Substitutions in a minibinder against mitochondrial ATP synthase subunit delta

The target is the delta subunit of the mitochondrial ATP synthase F(1) complex.

Target sequence: MSFTFASPTQVFFSGAHVRQVDVPTQTGAFGILANHVPTLQVLRPGLVVVHAEDGTTTKYFVSSGSVTVNADSSVQLLAEEAVTLDMLDLGAAKANLEKAQAELSGAADEAQRAEIQIRIEAGEALVKALE

Starting binder sequence: SEYEEKKEALALHGKLLKEAKQRLKETIAEYNELAASPEGGSSAGRRELARMAEYIRALKRIIAIPQRLFDRAAKLLNEPNDLFLSKYMKPKNQ

The predicted pose of the binder on its target:
Amino acid sequence: MSFTFASPTQVFFSGAHVRQVDVPTQTGAFGILANHVPTLQVLRPGLVVVHAEDGTTTKYFVSSGSVTVNADSSVQLLAEEAVTLDMLDLGAAKANLEKAQAELSGAADEAQRAEIQIRIEAGEALVKALE
Amino acid sequence: SEYEEKKEALALHGKLLKEAKQRLKETIAEYNELAASPEGGSSAGRRELARMAEYIRALKRIIAIPQRLFDRAAKLLNEPNDLFLSKYMKPKNQ
Repeated sequence: MSFTFASPTQVFFSGAHVRQVDVPTQTGAFGILANHVPTLQVLRPGLVVVHAEDGTTTKYFVSSGSVTVNADSSVQLLAEEAVTLDMLDLGAAKANLEKAQAELSGAADEAQRAEIQIRIEAGEALVKALE
Repeated sequence: SEYEEKKEALALHGKLLKEAKQRLKETIAEYNELAASPEGGSSAGRRELARMAEYIRALKRIIAIPQRLFDRAAKLLNEPNDLFLSKYMKPKNQ
């Protein structure tokens, strides 16, 4: 299938032929293959795995975004932020998750509470991806 | 270079945004054509119109994402990256 993957600052793939892409959605991770039905989904923080035709895999972490599967089997994954998984530090992820969890009880209002919960969701996804 | 990568990202996001808007426009046109046809009044036609209406609503909600990412790519072209993920990144080892 033809696969495009980018963030606002970097293009990771542009019309590249790949075998499968695993994406993090609200209902969990799911794989996209060449004959996948057309779909349009919002991404949750989590792991993206790109399976090349030669069987190699490349892992990325995305903060949020969308994936579009078109009728012609082209796929576009647009992330708000994305980095290769090996750029991320498990220790930093655990420390920041613990900090956010501790801050939750002291939230001043619903806006601050929501911001902290976003950080907790991201931290949990980061730790899960890096463990 | 970082600027060259950002230019490439901006160009790609602009292209994909235009394609998403065109897909929405085409899907609406297909919906209207079926709705105006005799086939649209059939049991199968009504089911197809319902599926297309759901897809159109979903596409309208989601198109805001490619739009925002295009706007962010344009903004970041001449600014340092300000990444949420940077707090989770390893120190540079080079």

All structures and binding effects described here are predicted by computation, not measured in a laboratory.

1. In this binder, L59->A is predicted to boost binding. The leucine, in helix 2, rests against target L40, whereas alanine only grazes it, and binder I62 now reaches target Q41. A smaller side chain may let the helix settle more comfortably against this strand. The candidate becomes the baseline.

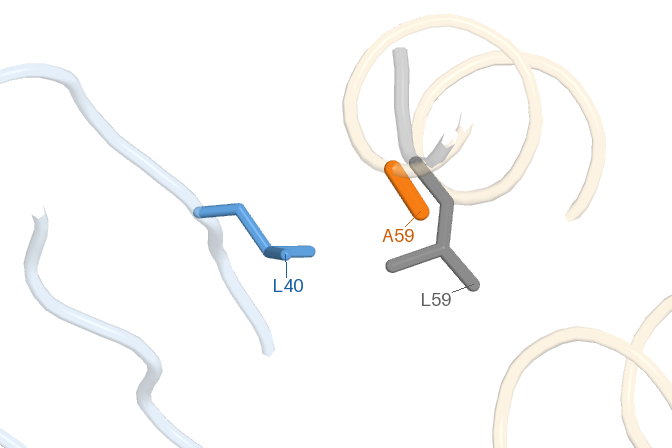
L59->A beside target L40, with the old side chain in gray, the new one in orange and the target in blue. Each close-up shows one of several predicted models, with close polar atoms joined by dashes; the text goes by what most predictions agree on, which may be fewer bonds.

2. R51->V/I62->V/P66->N/L85->V, applied to the baseline, yields a tighter predicted binder. In helix 2, V51 lies clear of the target, V62 keeps target L40 but trades Q41 and V42 for S66, and N66 adds a hydrogen bond to target S66. In helix 3, V85 loses side-chain contact with target E81. Removing a proline may steady helix 2, but no substitution can be credited alone. All four are carried forward.

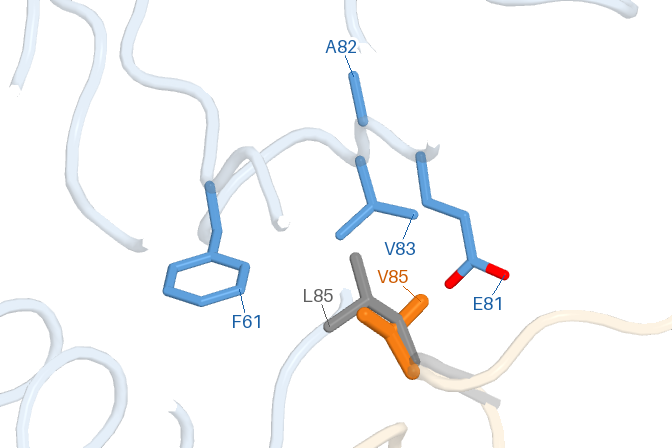
L85->V with target F61, E81, A82 and V83.

3. The A73->M/N81->R/L83->Y/F84->Y variant is predicted to be a far worse binder than the baseline. Binder M73 and R81 preserve contacts with target P8 and T9, but Y83, in the loop, leaves target E81. Binder Y84 lies against target T9, giving up A122 and the backbone hydrogen bond to E81. The start of helix 3 appears to be displaced.

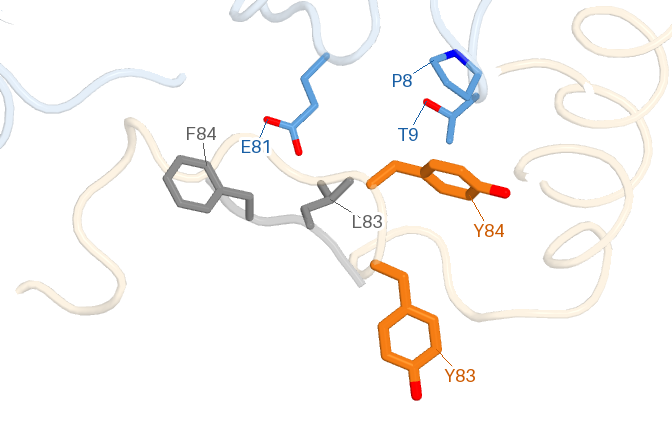
F84->Y and L83->Y near target P8, T9 and E81, with the old binder laid onto the new pose.

4. In this binder, E5->R/L69->W/A73->R/F84->M greatly reduces predicted binding. In helix 2, W69 leaves target L78 for S64 and G65, while R73 gains a salt bridge to target E81. Binder M84 loses target A122, and R5 remains peripheral. The new charge pair evidently cannot offset the other changes, which include loss of the hydrogen bond from binder R23 to target N70.

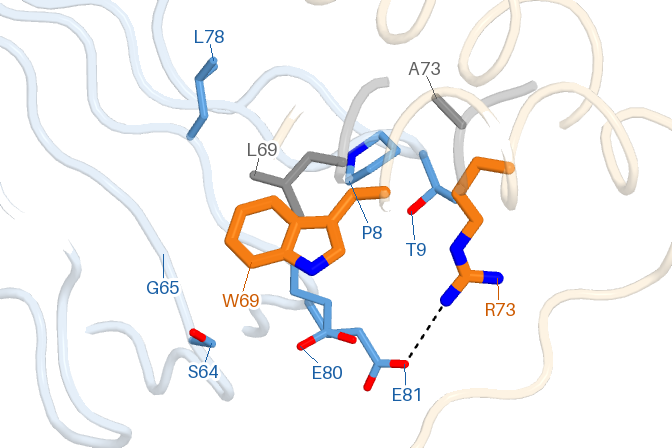
L69->W and A73->R among target P8, T9, S64, G65, L78, E80 and E81.

5. R72->H yields a binder predicted to be about equivalent to the baseline. The helix 2 arginine forms salt bridges with target E80 and E81. Histidine instead hydrogen-bonds to E80 and still leans on target P8, while binder R68 loses its own bridge to E80. These charge pairs seem dispensable, perhaps because water competes for them. The baseline keeps R72.

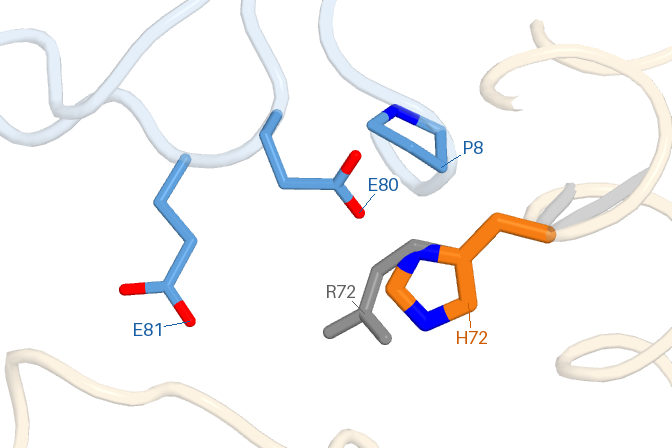
R72->H with target P8, E80 and E81.

6. The A58->W variant is expected to bind about as well as the baseline. Tryptophan extends from helix 2 over target L40 and V42, where alanine only brushed L40, but binder A59 loses its L40 contact. The gain and loss may cancel, and A58 stays.

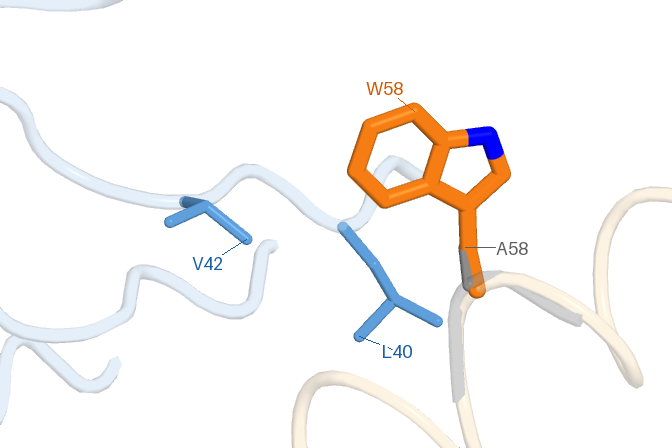
A58->W with target L40 and V42.

7. In this binder, A9->M/Y55->D/I65->M/R68->V is predicted to weaken binding sharply. In helix 1, M9 meets target P8 and V11 instead of T9 and Q10, and neighboring K6 and L12 lose their contacts. In helix 2, D55 leaves target L40, V68 cannot pair with target E80, and M65 keeps isoleucine's partners. Crowding at position 9 and a charge replacing the aromatic ring at 55 are both plausible causes.

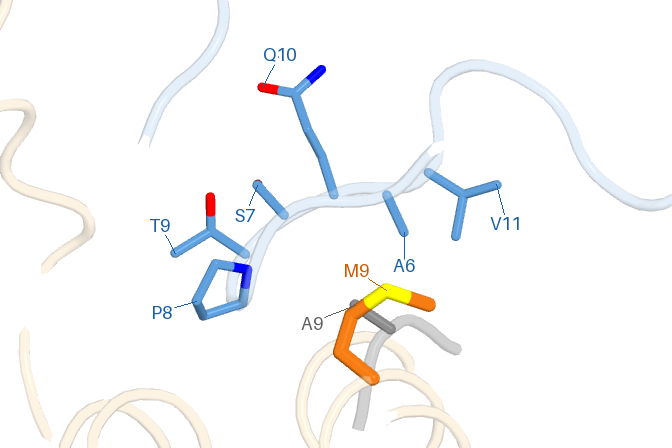
A9->M beside the target segment from A6 to V11.

8. V85->L, applied to the baseline, yields a tighter predicted binder. Both helix 3 residues contact target F61 and V83 and make a backbone hydrogen bond to E81, but leucine also packs against E81. Its longer reach probably fills this largely hydrophobic site better. The gain in candidate 2 therefore likely came from the helix 2 substitutions. The restored leucine joins the baseline.

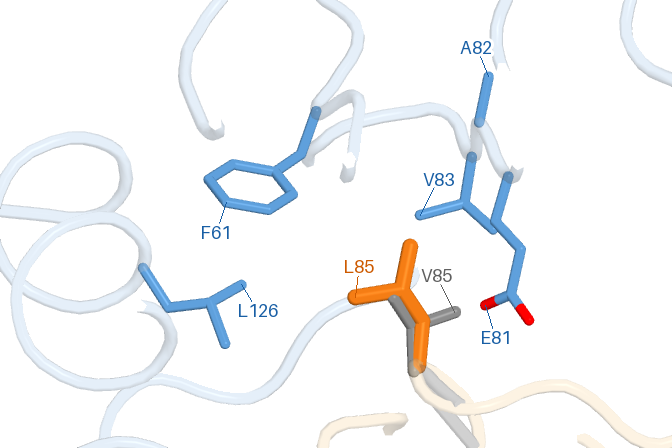
V85->L among target F61, E81, A82, V83 and L126.

9. The L69->F/L83->G/F84->M/K87->R variant is a worse predicted binder than the baseline. Binder F69 keeps leucine's partners and adds target G65, but G83 nearly lets go of target E81 and M84 loses A122. Binder R87 reaches target N96, yet remains a positive charge near R119. Weaker packing where the loop enters helix 3 may outweigh the additions.

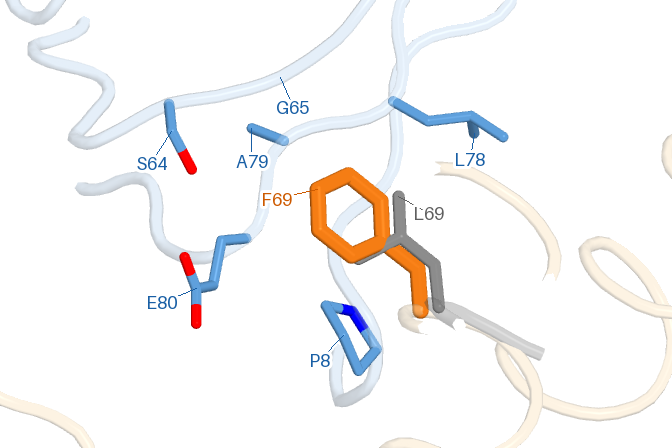
L69->F with target P8, S64, G65, L78, A79 and E80.

10. In this binder, A58->V/R68->L/D82->E/Y88->F reduces predicted binding. Binder V58 still touches target L40, and positions 68 and 82 have little contact before or after. The main change is in helix 3, where Y88 lies against target A93, N96 and L126 and shares a backbone hydrogen bond with D89, while F88 has no lasting contact. The tyrosine hydroxyl may help seat the ring, although this substitution is not tested alone.

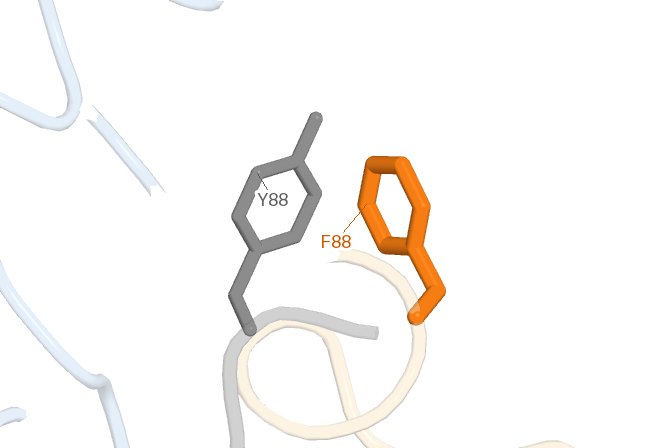
Y88->F, with the old binder laid onto the new pose and no target residue near enough to draw.

11. L85->K yields a looser predicted binder than the baseline. Lysine holds none of leucine's contacts with target F61, E81 and V83, and binder F84 loses target A122 and its backbone hydrogen bond to E81. The cost of burying a charge in a hydrophobic site probably dislodges this part of helix 3.

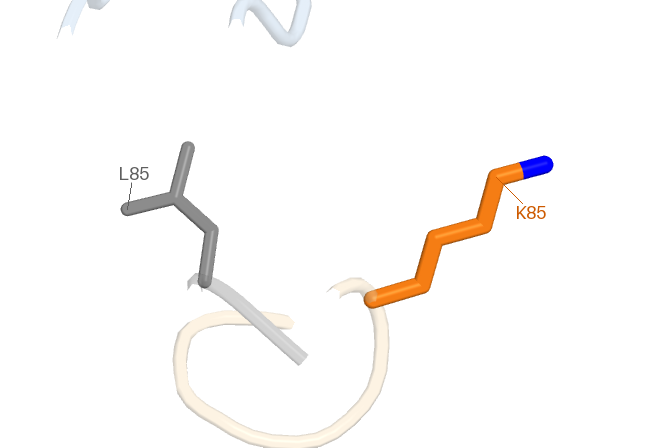
L85->K, with the old binder laid onto the new pose and no target residue near enough to draw.

12. The V62->I variant is predicted to bind as well as the baseline. Isoleucine retains target L40 and S66 and adds Q41, while binder A59 slips off L40. Either branched hydrophobic residue seems to suit this helix 2 position, and V62 stays.

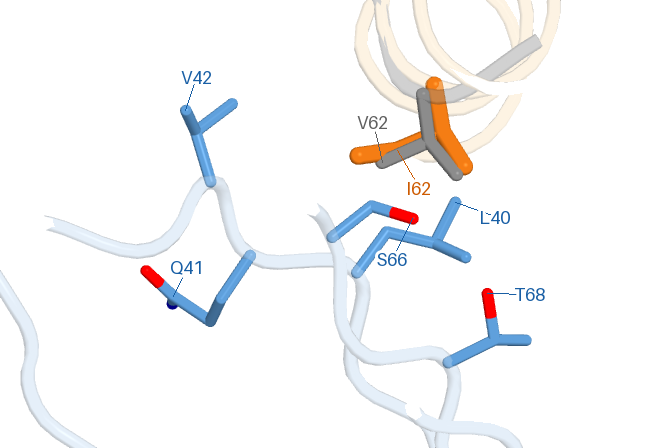
V62->I with target L40, Q41, V42, S66 and T68.

13. In this binder, Y55->Q/L69->M/L83->A/M89->E greatly lowers predicted affinity. Binder M69 retains leucine's contacts and adds target P8. However, Q55 only skims target L40, which binder A58 and A59 also lose. In the loops, A83 and E89 loosen their hold on target E81 and M87, respectively. Reduced nonpolar contact at several sites is a likely explanation.

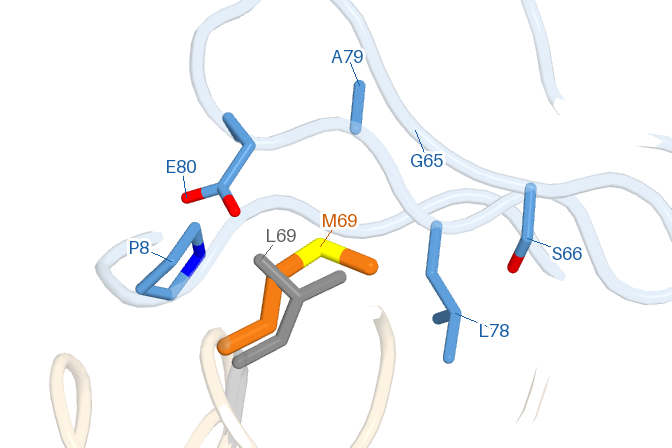
L69->M with target P8, G65, S66, L78, A79 and E80.

14. E8->F yields a binder expected to match the baseline. Phenylalanine in helix 1 settles on target V11, which glutamate hardly reached, and binder E5 replaces A9 against target Q10. Extra hydrophobic contact at this edge seems to offer little, and E8 stays.

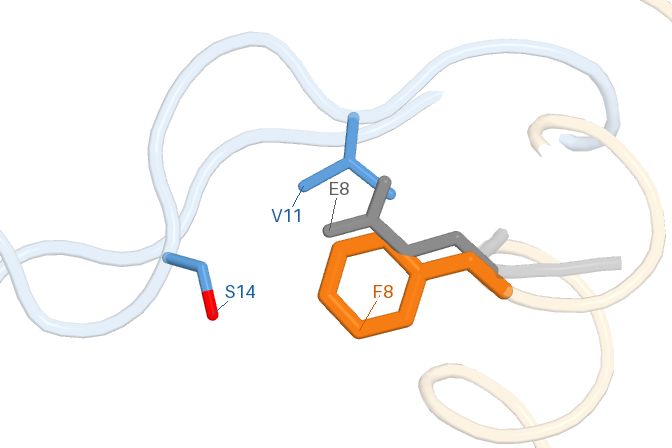
E8->F with target V11 and S14.

15. The N66->G variant is about as good a predicted binder as the baseline. Glycine gives up the hydrogen bond to target S66 and the contact with L78, while binder I65 moves against S66. Asparagine's hydrogen bond thus seems inessential, so any benefit from this position in candidate 2 may have come from removing proline. The baseline keeps N66.

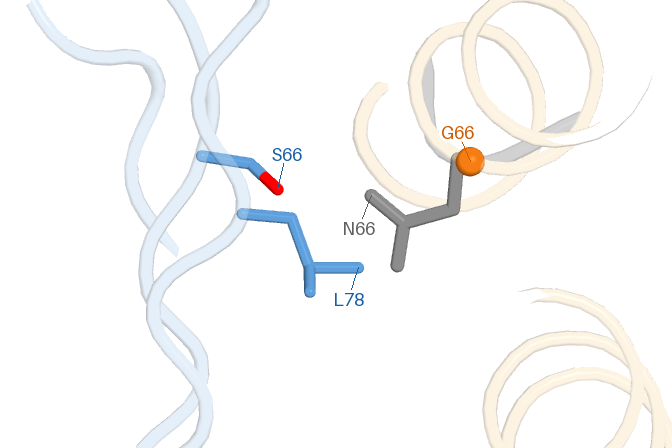
N66->G with target S66 and L78.

16. In this binder, A9->D/N66->A/A73->Q/K90->E is predicted to reduce binding severely. The model finds no reliable placement for the binder, so the new contacts are unknown. In the baseline, binder A9 and A73 sit against the target's P8–Q10 stretch, and K90 lies along target D86–D89. Crowding at the first site or repulsion between E90 and the target's aspartates could contribute.

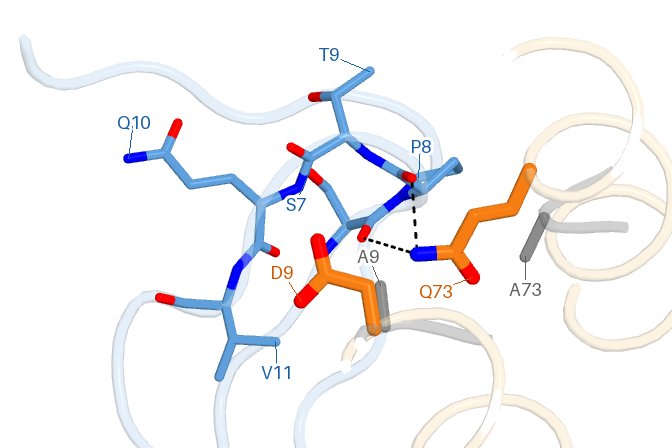
A9->D and A73->Q beside the target segment from S7 to V11.

17. N81->S yields predicted binding equivalent to the baseline. The shorter serine, in the loop before helix 3, no longer reaches target T9. That contact apparently contributes little, and N81 is retained.

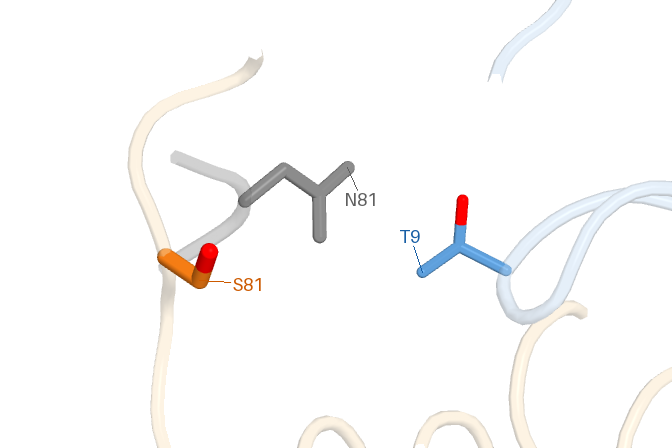
N81->S with target T9.

18. The L85->Y variant is a worse predicted binder than the baseline. Tyrosine keeps target V83 and E81, including the backbone hydrogen bond, but loses F61. Its rigid, polar-tipped ring seems to fit poorly. With valine and lysine also inferior, this site appears to select for both shape and hydrophobicity.

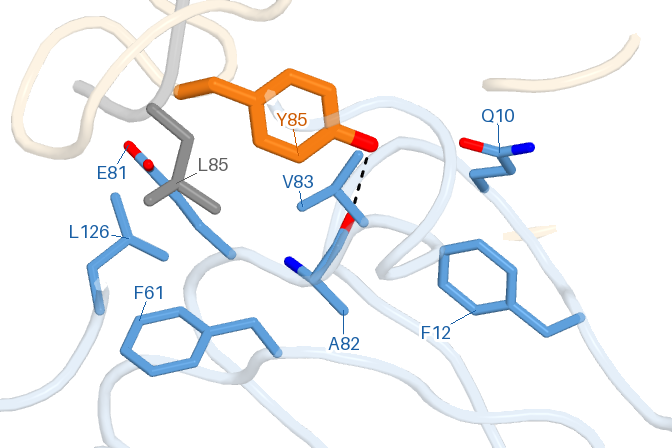
L85->Y among target Q10, F12, F61, E81, A82, V83 and L126.

19. In this binder, I65->T/N66->F/M89->W/P91->R reduces predicted binding. In helix 2, T65 loses target V42 and G65, and F66 keeps target L78 without the hydrogen bond to S66. In the tail, W89 still meets target M87, and R91, like proline, stays clear. Since glycine also forgoes that hydrogen bond at no evident cost, lost packing at 65 or added bulk at 66 is a likelier cause.

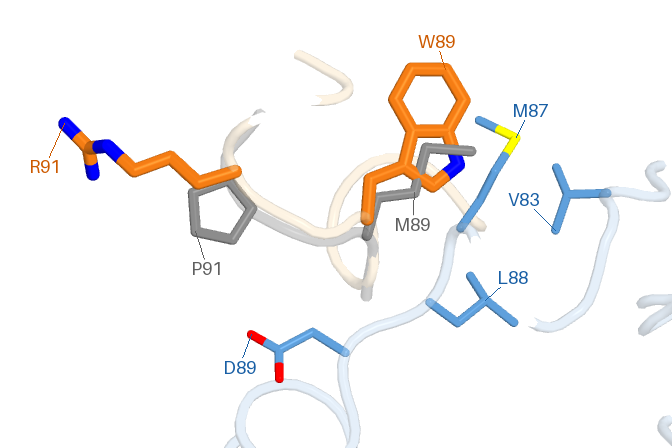
M89->W and P91->R near target V83, M87, L88 and D89.

The best design overall is candidate 8, which carries R51->V/L59->A/I62->V/P66->N. It is predicted to bind far better than the starting design, with a confidently modeled interface.

Final binder sequence: SEYEEKKEALALHGKLLKEAKQRLKETIAEYNELAASPEGGSSAGRRELAVMAEYIRAAKRVIAINQRLFDRAAKLLNEPNDLFLSKYMKPKNQ

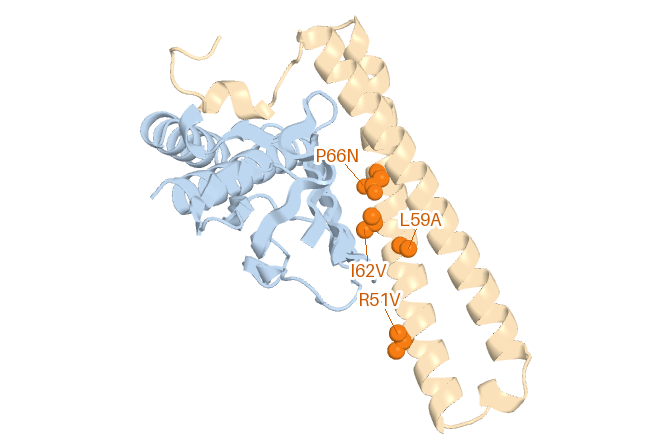
The final complex, with the target in pale blue, the binder in pale orange and side chains that differ from the start as orange spheres.

The predictions favor a binder that covers this target's strands with closely fitted nonpolar side chains. The clearest preferences are leucine at binder position 85, against target F61 and V83, and alanine over leucine at 59, beside target L40. Valine or isoleucine serves at 62. Evidence from combined substitutions also supports keeping binder Y55, I65 and L69 on the strands, small residues at 9 and 73 beside the target's P8–T9 loop, and L83, F84, Y88, M89 and K90 around helix 3.

The predictions disfavor a charged, shorter or aromatic residue at 85 and, less certainly, polar replacements at the other nonpolar contacts or proline at 66. Extra aromatic bulk at 8 or 58 brings no computed gain, and the salt bridges of binder R72, the hydrogen bond of N66 and the contact of N81 each appear expendable.